# Nanobody substitutions against a Zophobas morio peptidylprolyl isomerase

Target, a peptidylprolyl isomerase from Zophobas morio: MIARHGKTLGVYYTGRFLNNRKIFDSCLKGPPFKFRLGCGEVIRGWDQGIADMKAGGSRVLTVPPTQAYGPRGIPGSIPPNSTLVFEIHLKYVK

Starting nanobody, numbered sequentially along the chain: QVQLQESGGGLVQPGGSLRLSCAASGSISSGDFVGWYRQAPGKQREPVAISISRRMILYAEPVKGRFTISRDNAQNKVYLQMNSLKPEDTAVYYCWLRPASDLGGSWGQGTQVTVSS

In silico complex, binder last:
């Protein structure tokens, strides 16, 4: 199964800041994180970067701030202008 | 400028639950960043739960599994369900909204949550 626009995906992932490699978010156990690809349910870097993955595959995404949380970030959580690195493990496509 | 008003705070015993509500004066779009922050006496305001899309939610580690953020965009409301409350959850809780357009965020006035015997 291929990750196409409009399909429901389940992923495990780890998200890190590029500059210091610290993890800011992860989903590695239990039910995979579920979302519909290409529908704005997740940051743009995921909608664009996960497309065309095969189920069972893995991909590393380096996501610039313009495709993530932008020049202002999220106060106290994601610093301004953060480039993020995601390890994505695509578990299923439905 | 969007106005935010929190409600639902109060005094609760350890192990109890509260549901905070935040009413926005304007529309909340699915792409807007919405969240809850808290500030305990003598500490900096810190993130608690931030909904960064319809499915991507960041929770602070101390509240994972106990707190749940949700939103009702049709009613312009954001909620925080707080279960299994502990004395260390005592703080003023602030609603936060930042439009996807990046025009600047708005904060509510805060609602006091006190967890005490």
């Amino acid at each position: 199964m291929i990750a196409r626009h409009g399909k429901t995906l389940g992923v495990y992932y780890t998200g890190r800041f590029l500059n210091n490699r610290k993890i800011f978010d992860s989903c590695l156990k239990g039910p995979p994180f579920k979302f519909r690809l290409g529908c704005g349910e997740v940051i743009r870097g995921w909608d664009q970067g996960i497309a065309d993955m095969k189920a069972g595959g893995s991909r590393v995404l380096t996501v610039p701030p313009t495709q993530a949380y932008g020049p202002r970030g999220i106060p106290g959580s994601i610093p301004p202008n953060s480039t993020l690195v995601f390890e994505i493990h695509l578990k299923y496509v439905k | 400028q969007v106005q935010l008003q929190e409600s639902g705070g109060g005094l609760v015993q350890p192990g109890g639950s509260l549901r905070l509500s935040c009413a926005a004066s304007g529309s909340i779009s699915s792409g807007d960043f919405v969240g809850w922050y808290r500030q305990a006496p003598g500490k900096q305001r810190e993130p608690v739960a931030i909904s960064i899309s319809r499915r991507m939610i960041l929770y602070a580690e101390p509240v994972k599994g106990r707190f749940t953020i949700s939103r009702d965009n049709a009613q312009n409301k954001v909620y925080l369900q707080m279960n299994s409350l502990k004395p260390e959850d005592t703080a003023v809780y602030y609603c936060w909204l930042r439009p996807a357009s990046d025009l600047g965020g708005s904060w509510g006035q805060g609602t006091q949550v006190t967890v005490s015997s």

All structures and binding outcomes described here were computed rather than measured.

## R55Y

Relative to the starting design, the first incumbent, R55Y was predicted to reduce binding. The binder's Arg55, in CDR2, had rested against the target's Phe33 and Phe35 and formed a salt bridge with Glu41. Tyrosine cannot supply that positive charge, which may explain the loss. The variant could not be placed reliably on the target, so its contacts were unknown.

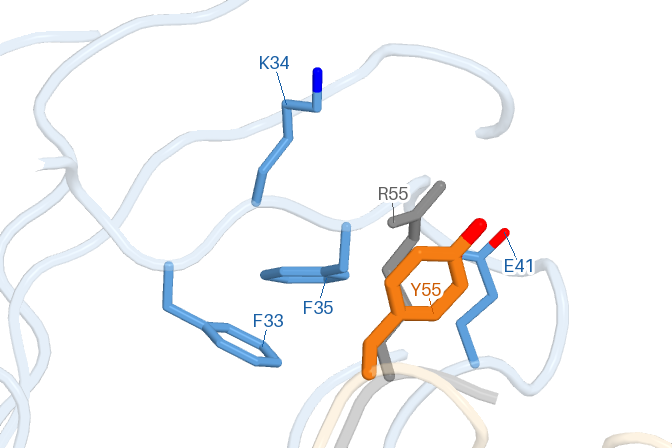
R55Y near target Phe33, Phe35 and Glu41, with the old side chain in gray, the new one in orange and target residues in blue. Throughout, dashed lines are the polar contacts of just the one model drawn; a bond that most other predictions lack is treated as absent in the text.

## L58R

In the computational screen, L58R weakened binding. Leu58 in CDR2 had lain against the target's Asp25 and Ile78. An arginine might in principle pair with the aspartate, but no dependable binding arrangement emerged. Losing a compact hydrophobic group beside Ile78 was one plausible cost.

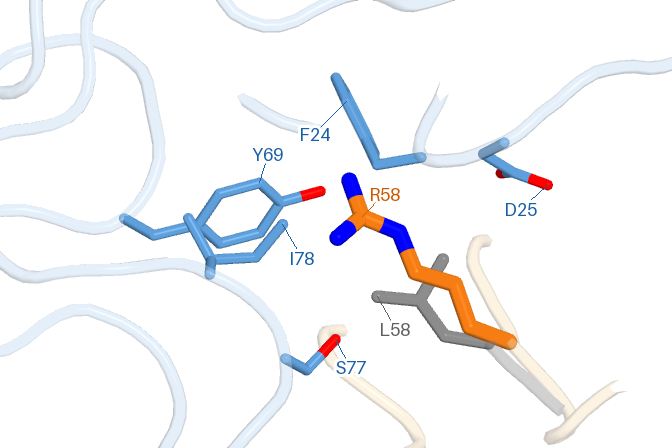
L58R laid onto the earlier design's pose, near target Phe24, Asp25 and Ile78.

## I52R

With I52R, the binder was expected to bind about as tightly as before. Ile52 in CDR2 had touched the target's Tyr69, whereas arginine found no lasting partner. That side-chain contact therefore seemed dispensable in this background. The starting design remained the incumbent.

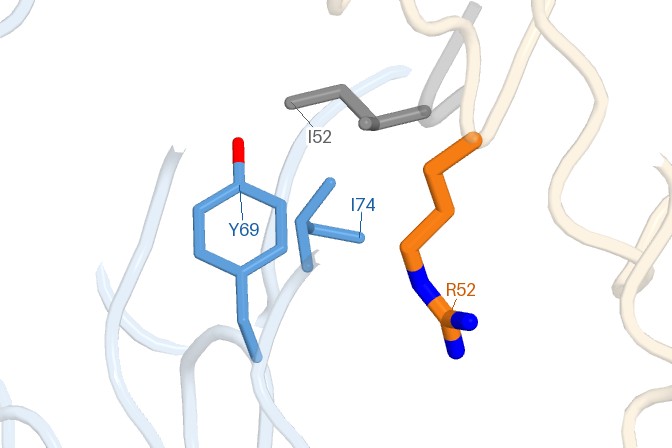
I52R near target Tyr69 and Ile74.

## R55Q

The complex bearing R55Q was likely looser than the incumbent's. Glutamine is polar and can donate hydrogen bonds, but it is shorter than arginine and cannot form a salt bridge with the target's Glu41. The modelled placement was again uncertain, so the missing charge was only an inferred cause.

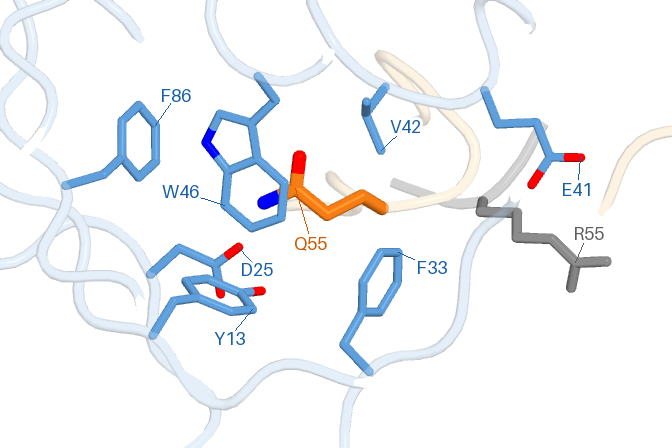
R55Q with target residues including Phe33, Glu41, Val42 and Trp46.

## R55L

When the binder took on R55L, its predicted engagement with the target was impaired. Leucine might have suited the target's Phe33 and Phe35, but it offered nothing to the charge on Glu41, and its variant had no trustworthy placement. Aromatic, polar and aliphatic replacements had now all fallen short of arginine.

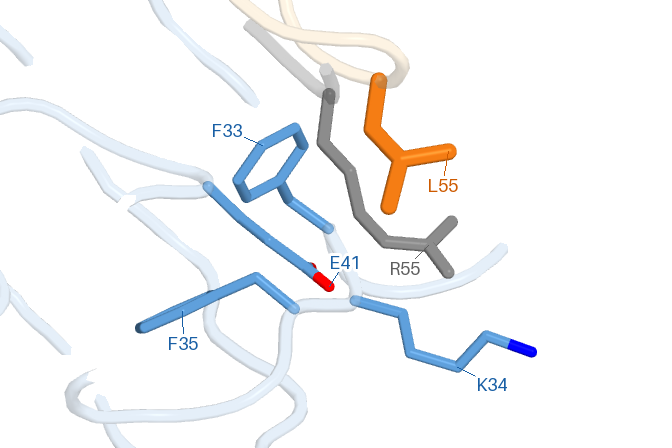
R55L near target Phe33, Phe35 and Glu41.

## F33L

Owing to F33L, the modelled complex strengthened. The binder's own Phe33, in CDR1, had touched the target's Tyr69 and Ile74, and the smaller leucine kept only Ile74.

Other contacts shifted too. The binder's Ile52 gained a backbone hydrogen bond to Tyr69, Ser53 met Val42, and Arg54 hydrogen-bonded to the backbone of Cys39. Meanwhile, the binder's Arg55 lost touch with Phe35, Met56 with Ile43, and Asp102 no longer nestled against Arg72. Removing the ring may have let CDR2 settle more favorably. This variant became the incumbent.

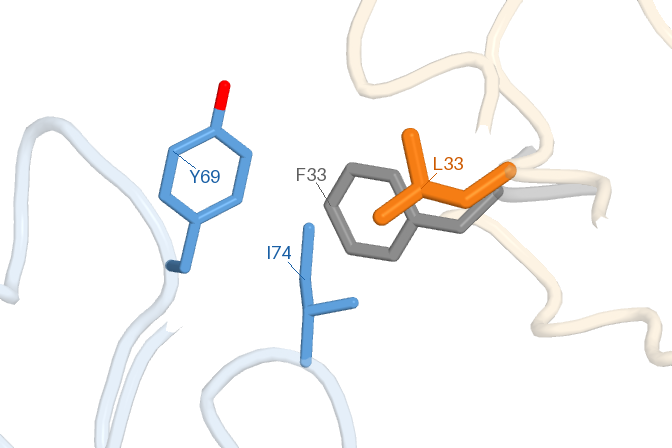
F33L beside target Tyr69 and Ile74.

## I52V

The predicted effect of adding I52V was to improve binding. Valine kept the contacts that isoleucine now made with the target's Tyr69 and Ile74, although the backbone hydrogen bond to Tyr69 disappeared. The contacts alone did not explain the gain, though a smaller branched side chain may have fitted more comfortably. The incumbent now carried F33L + I52V.

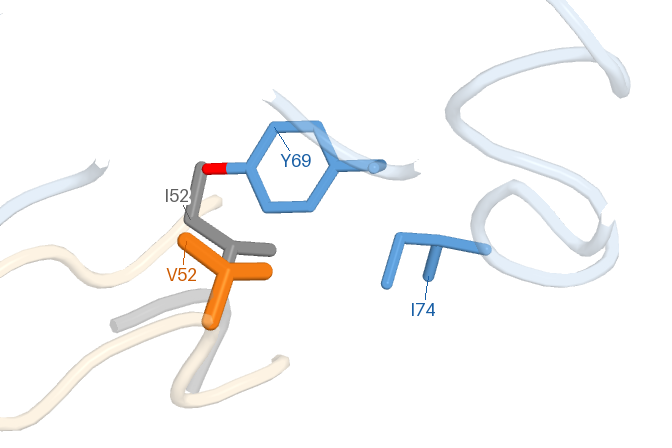
I52V beside target Tyr69 and Ile74.

## R55Y on the F33L + I52V background

On this background, R55Y was predicted to weaken binding greatly. Arg55 had touched the target's Phe33 and held Glu41 through both a salt bridge and a backbone-to-backbone hydrogen bond. Tyrosine merely leaned against Glu41. The binder's Ser53 also lost Val42, and Arg54 lost its bond to Cys39. A salt bridge gained between the binder's Asp102 and the target's Arg72 did not compensate, suggesting that Arg55 helped anchor the surrounding loop.

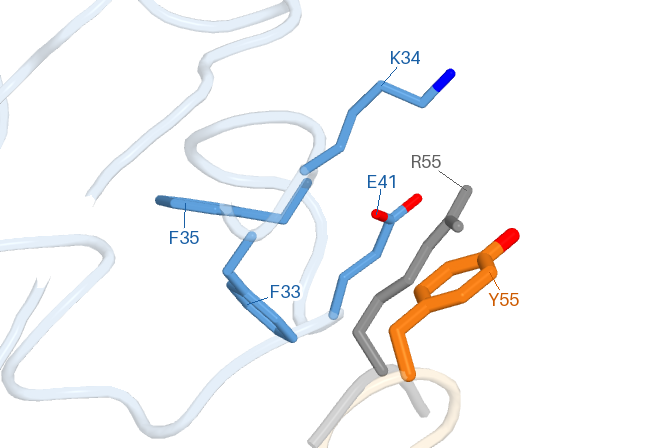
R55Y near target Phe33, Lys34, Phe35 and Glu41.

## R98N

With R98N, the binder was expected to bind much less tightly. Arg98 in CDR3 had lain along the target's Arg72 and hydrogen-bonded to the backbone of Gly73. Asparagine removed the close pairing of positive charges, but it only grazed Arg72 and lost the hydrogen bond. Arginine's reach apparently outweighed any repulsion.

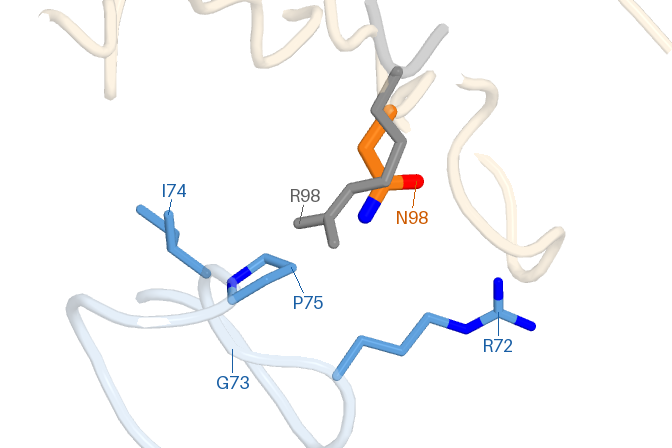
R98N near target Arg72, Gly73, Ile74 and Pro75.

## G104F

The complex bearing G104F was likely no different in strength from the incumbent's. Neither glycine nor phenylalanine at this CDR3 position touched the target consistently, so the added ring had no evident partner. The binder's Leu33 registered contact with the target's Ile74 again, without a net benefit, and the substitution was not kept.

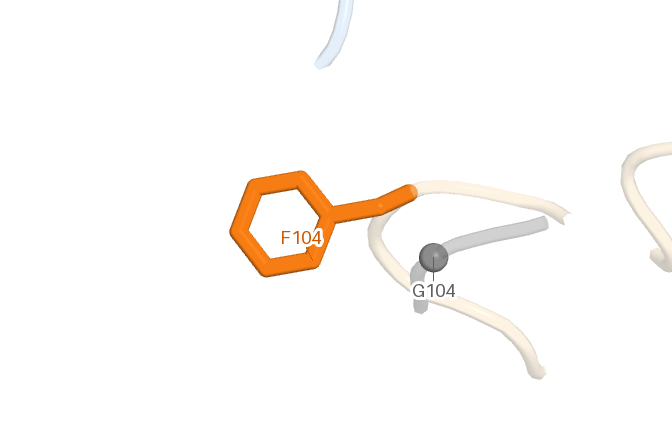
G104F, with no target residue close enough to be drawn.

## R98L

Taking on R98L impaired the binder's predicted engagement. Leucine still rested against the target's Arg72, but its side chain could not hydrogen-bond to the backbone of Gly73. The loss was less severe than with asparagine, consistent with both the packing and the hydrogen bond contributing to arginine's value.

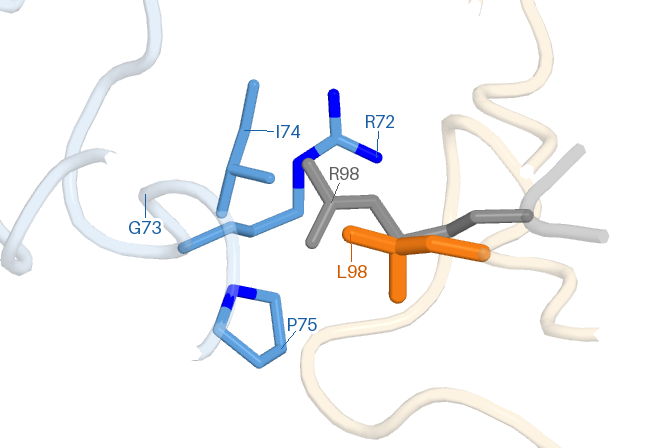
R98L near target Arg72 and Gly73.

## S53T

S53T strengthened the modelled complex. Ser53 in CDR2 had hydrogen-bonded to the backbone of the target's Glu41 and touched Val42. Threonine kept both interactions and also reached Ile43, probably because it retains a hydroxyl while adding a methyl group suited to that hydrophobic neighbor.

Elsewhere, the binder's Pro47 gained contact with Ser77, Met56 with Ile43, and Leu58 with Phe24, suggesting a snugger fit overall. The incumbent became F33L + I52V + S53T.

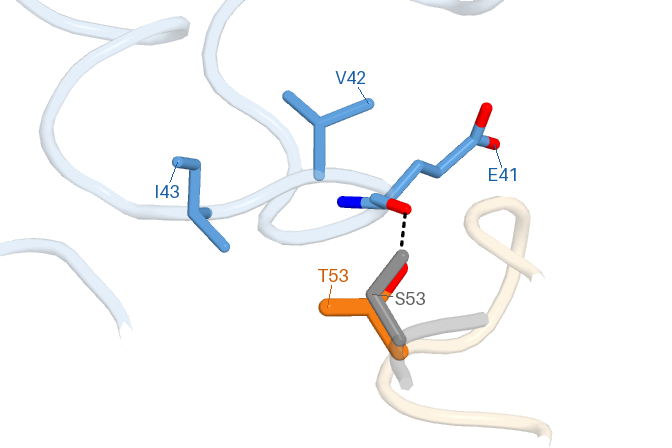
S53T beside target Glu41, Val42 and Ile43.

## G105D

What G105D did to predicted binding was reduce it. Gly105 in CDR3 had made no persistent contact, and aspartate formed a salt bridge with the target's Arg72. However, the binder's Pro47, Met56 and Leu58 lost the contacts they had just gained. The new charge pair may have shifted the binder at the expense of packing elsewhere, or the loop may have needed glycine's flexibility.

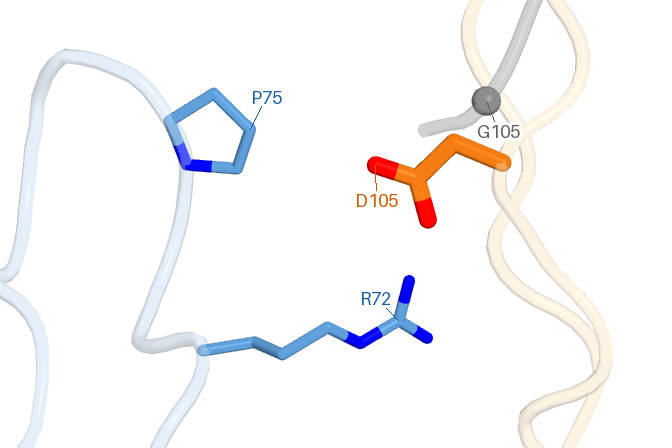
G105D near target Arg72 and Pro75.

## M56Q

The screen predicted that M56Q would leave binding essentially unchanged. Met56 in CDR2 had sat among the target's Phe33, Val42, Ile43 and Trp46. Glutamine, of similar length, lost Trp46 but kept the others and added a hydrogen bond to the backbone of Ile43. The polar gain seemed to offset the hydrophobic loss, and methionine stayed.

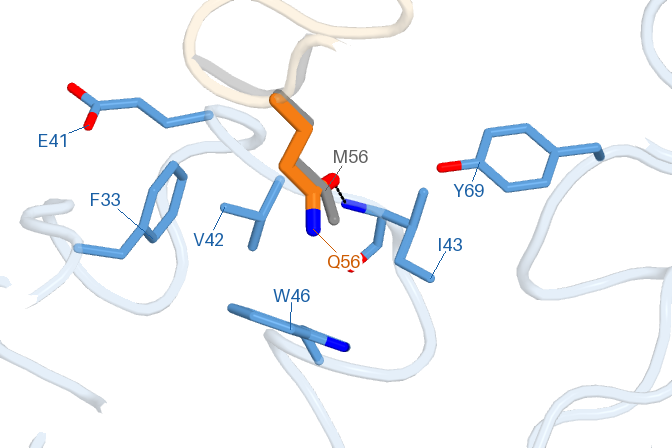
M56Q among target Phe33, Val42, Ile43 and Trp46.

## I57L

With I57L, the binder was expected to bind far less tightly. Both isoleucine and leucine at this CDR2 position only brushed the target's Asp25, so the contacts offered no explanation. One possibility was that isoleucine's branching next to the backbone helped hold the binder's neighboring Met56 and Leu58 in place.

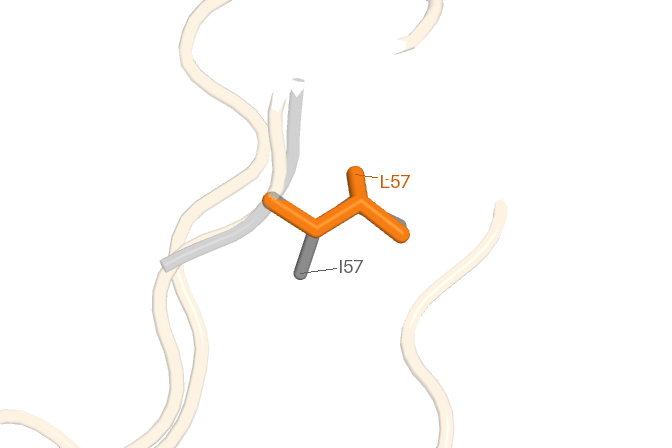
I57L, with no target residue close enough to be drawn.

## T53Y

The complex bearing T53Y was likely much looser than the incumbent's. Tyrosine spread across the target's Gly40, Glu41, Val42 and Ile43, and the binder's Leu103 gained contact with Arg72. Yet the hydrogen bond to the Glu41 backbone, made by both serine and threonine, was gone. Broader contact apparently could not replace a small side chain with a well-placed hydroxyl.

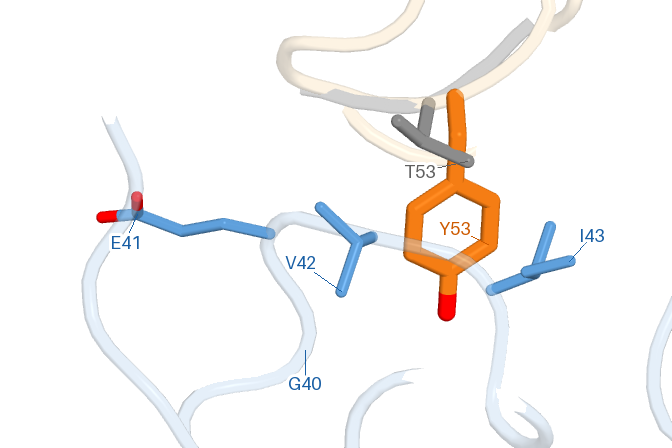
T53Y beside target Gly40, Glu41, Val42 and Ile43.

## R54K

When the binder took on R54K, its predicted engagement was preserved. Arg54 in CDR2 had rested against the target's Glu41, and lysine did the same while adding a salt bridge. That bridge may have added little because the binder's Arg55 already paired with the same glutamate. The incumbent kept Arg54.

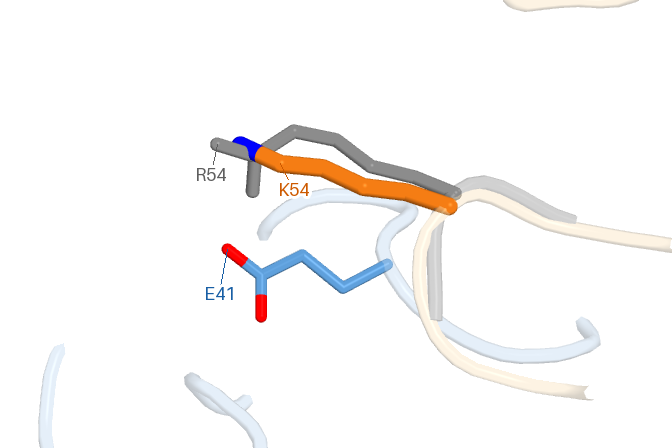
R54K beside target Glu41.

## R98D

Owing to R98D, the modelled complex weakened sharply. Aspartate turned the like-charge pairing with the target's Arg72 into a salt bridge, but it gave up the packing against Arg72 and the hydrogen bond to Gly73. The binder's Asp102 also lost its backbone hydrogen bond to Arg72. As with asparagine and leucine, a shorter side chain seemed unable to do arginine's job.

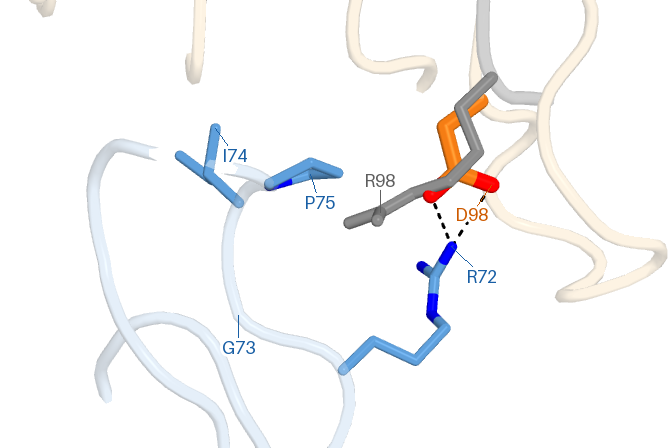
R98D near target Arg72, Gly73, Ile74 and Pro75.

## R55Q on the F33L + I52V + S53T background

Relative to the incumbent, R55Q reduced predicted binding. Glutamine kept arginine's contacts with the target's Phe33 and Glu41, including the backbone-to-backbone hydrogen bond, and lost only the salt bridge. This was the clearest indication that the positive charge at position 55 mattered in itself.

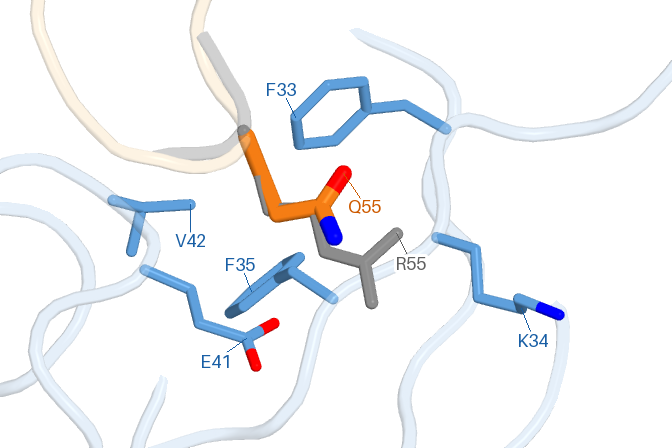
R55Q near target Phe33, Glu41 and Val42.

## The final design

The best design carried F33L + I52V + S53T. It was predicted to bind far better than the starting nanobody, with a confidently modelled interface.

Final sequence: QVQLQESGGGLVQPGGSLRLSCAASGSISSGDLVGWYRQAPGKQREPVAISVTRRMILYAEPVKGRFTISRDNAQNKVYLQMNSLKPEDTAVYYCWLRPASDLGGSWGQGTQVTVSS

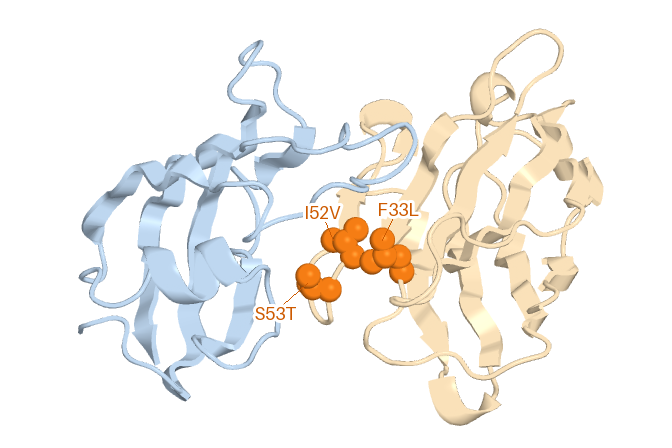
The whole final complex, with the target in pale blue, the binder in pale orange and the side chains that differ from the start as orange spheres.

## What this target wants from a binder

Around the target's Glu41, the predictions favored arginine at binder position 55 for the salt bridge and a small hydroxyl-bearing residue at 53, preferably threonine. Position 54 accepted arginine or lysine. Position 56 took methionine or glutamine against the target's Phe33, Val42 and Ile43. Isoleucine was preferred at 57, and leucine at 58, where it met the target's Phe24, Asp25 and Ile78.

Along the target's loop from Tyr69 to Ser77, the predictions favored modest aliphatic side chains near Ile74, namely leucine at binder position 33 and valine at 52. They also favored arginine at 98, long enough to lie along Arg72 and reach the Gly73 backbone. Several binder residues supported the final interface but were never varied: Tyr37 and Trp96 at Pro75, Pro47 at Gly76 and Ser77, Ile50 at Ile74, Lys64 at the Ser26 backbone, and the backbones of Ala100 and Asp102 at Arg72.

The predictions argued against neutralizing position 55, shortening 98, placing a bulky ring at 53, or putting leucine at 57 or arginine at 58. They also disfavored aspartate at 98 or 105, where a salt bridge to the target's Arg72 came at the cost of other contacts. What they rewarded was small adjustments of size that left the interactions with Glu41 and Gly73 intact.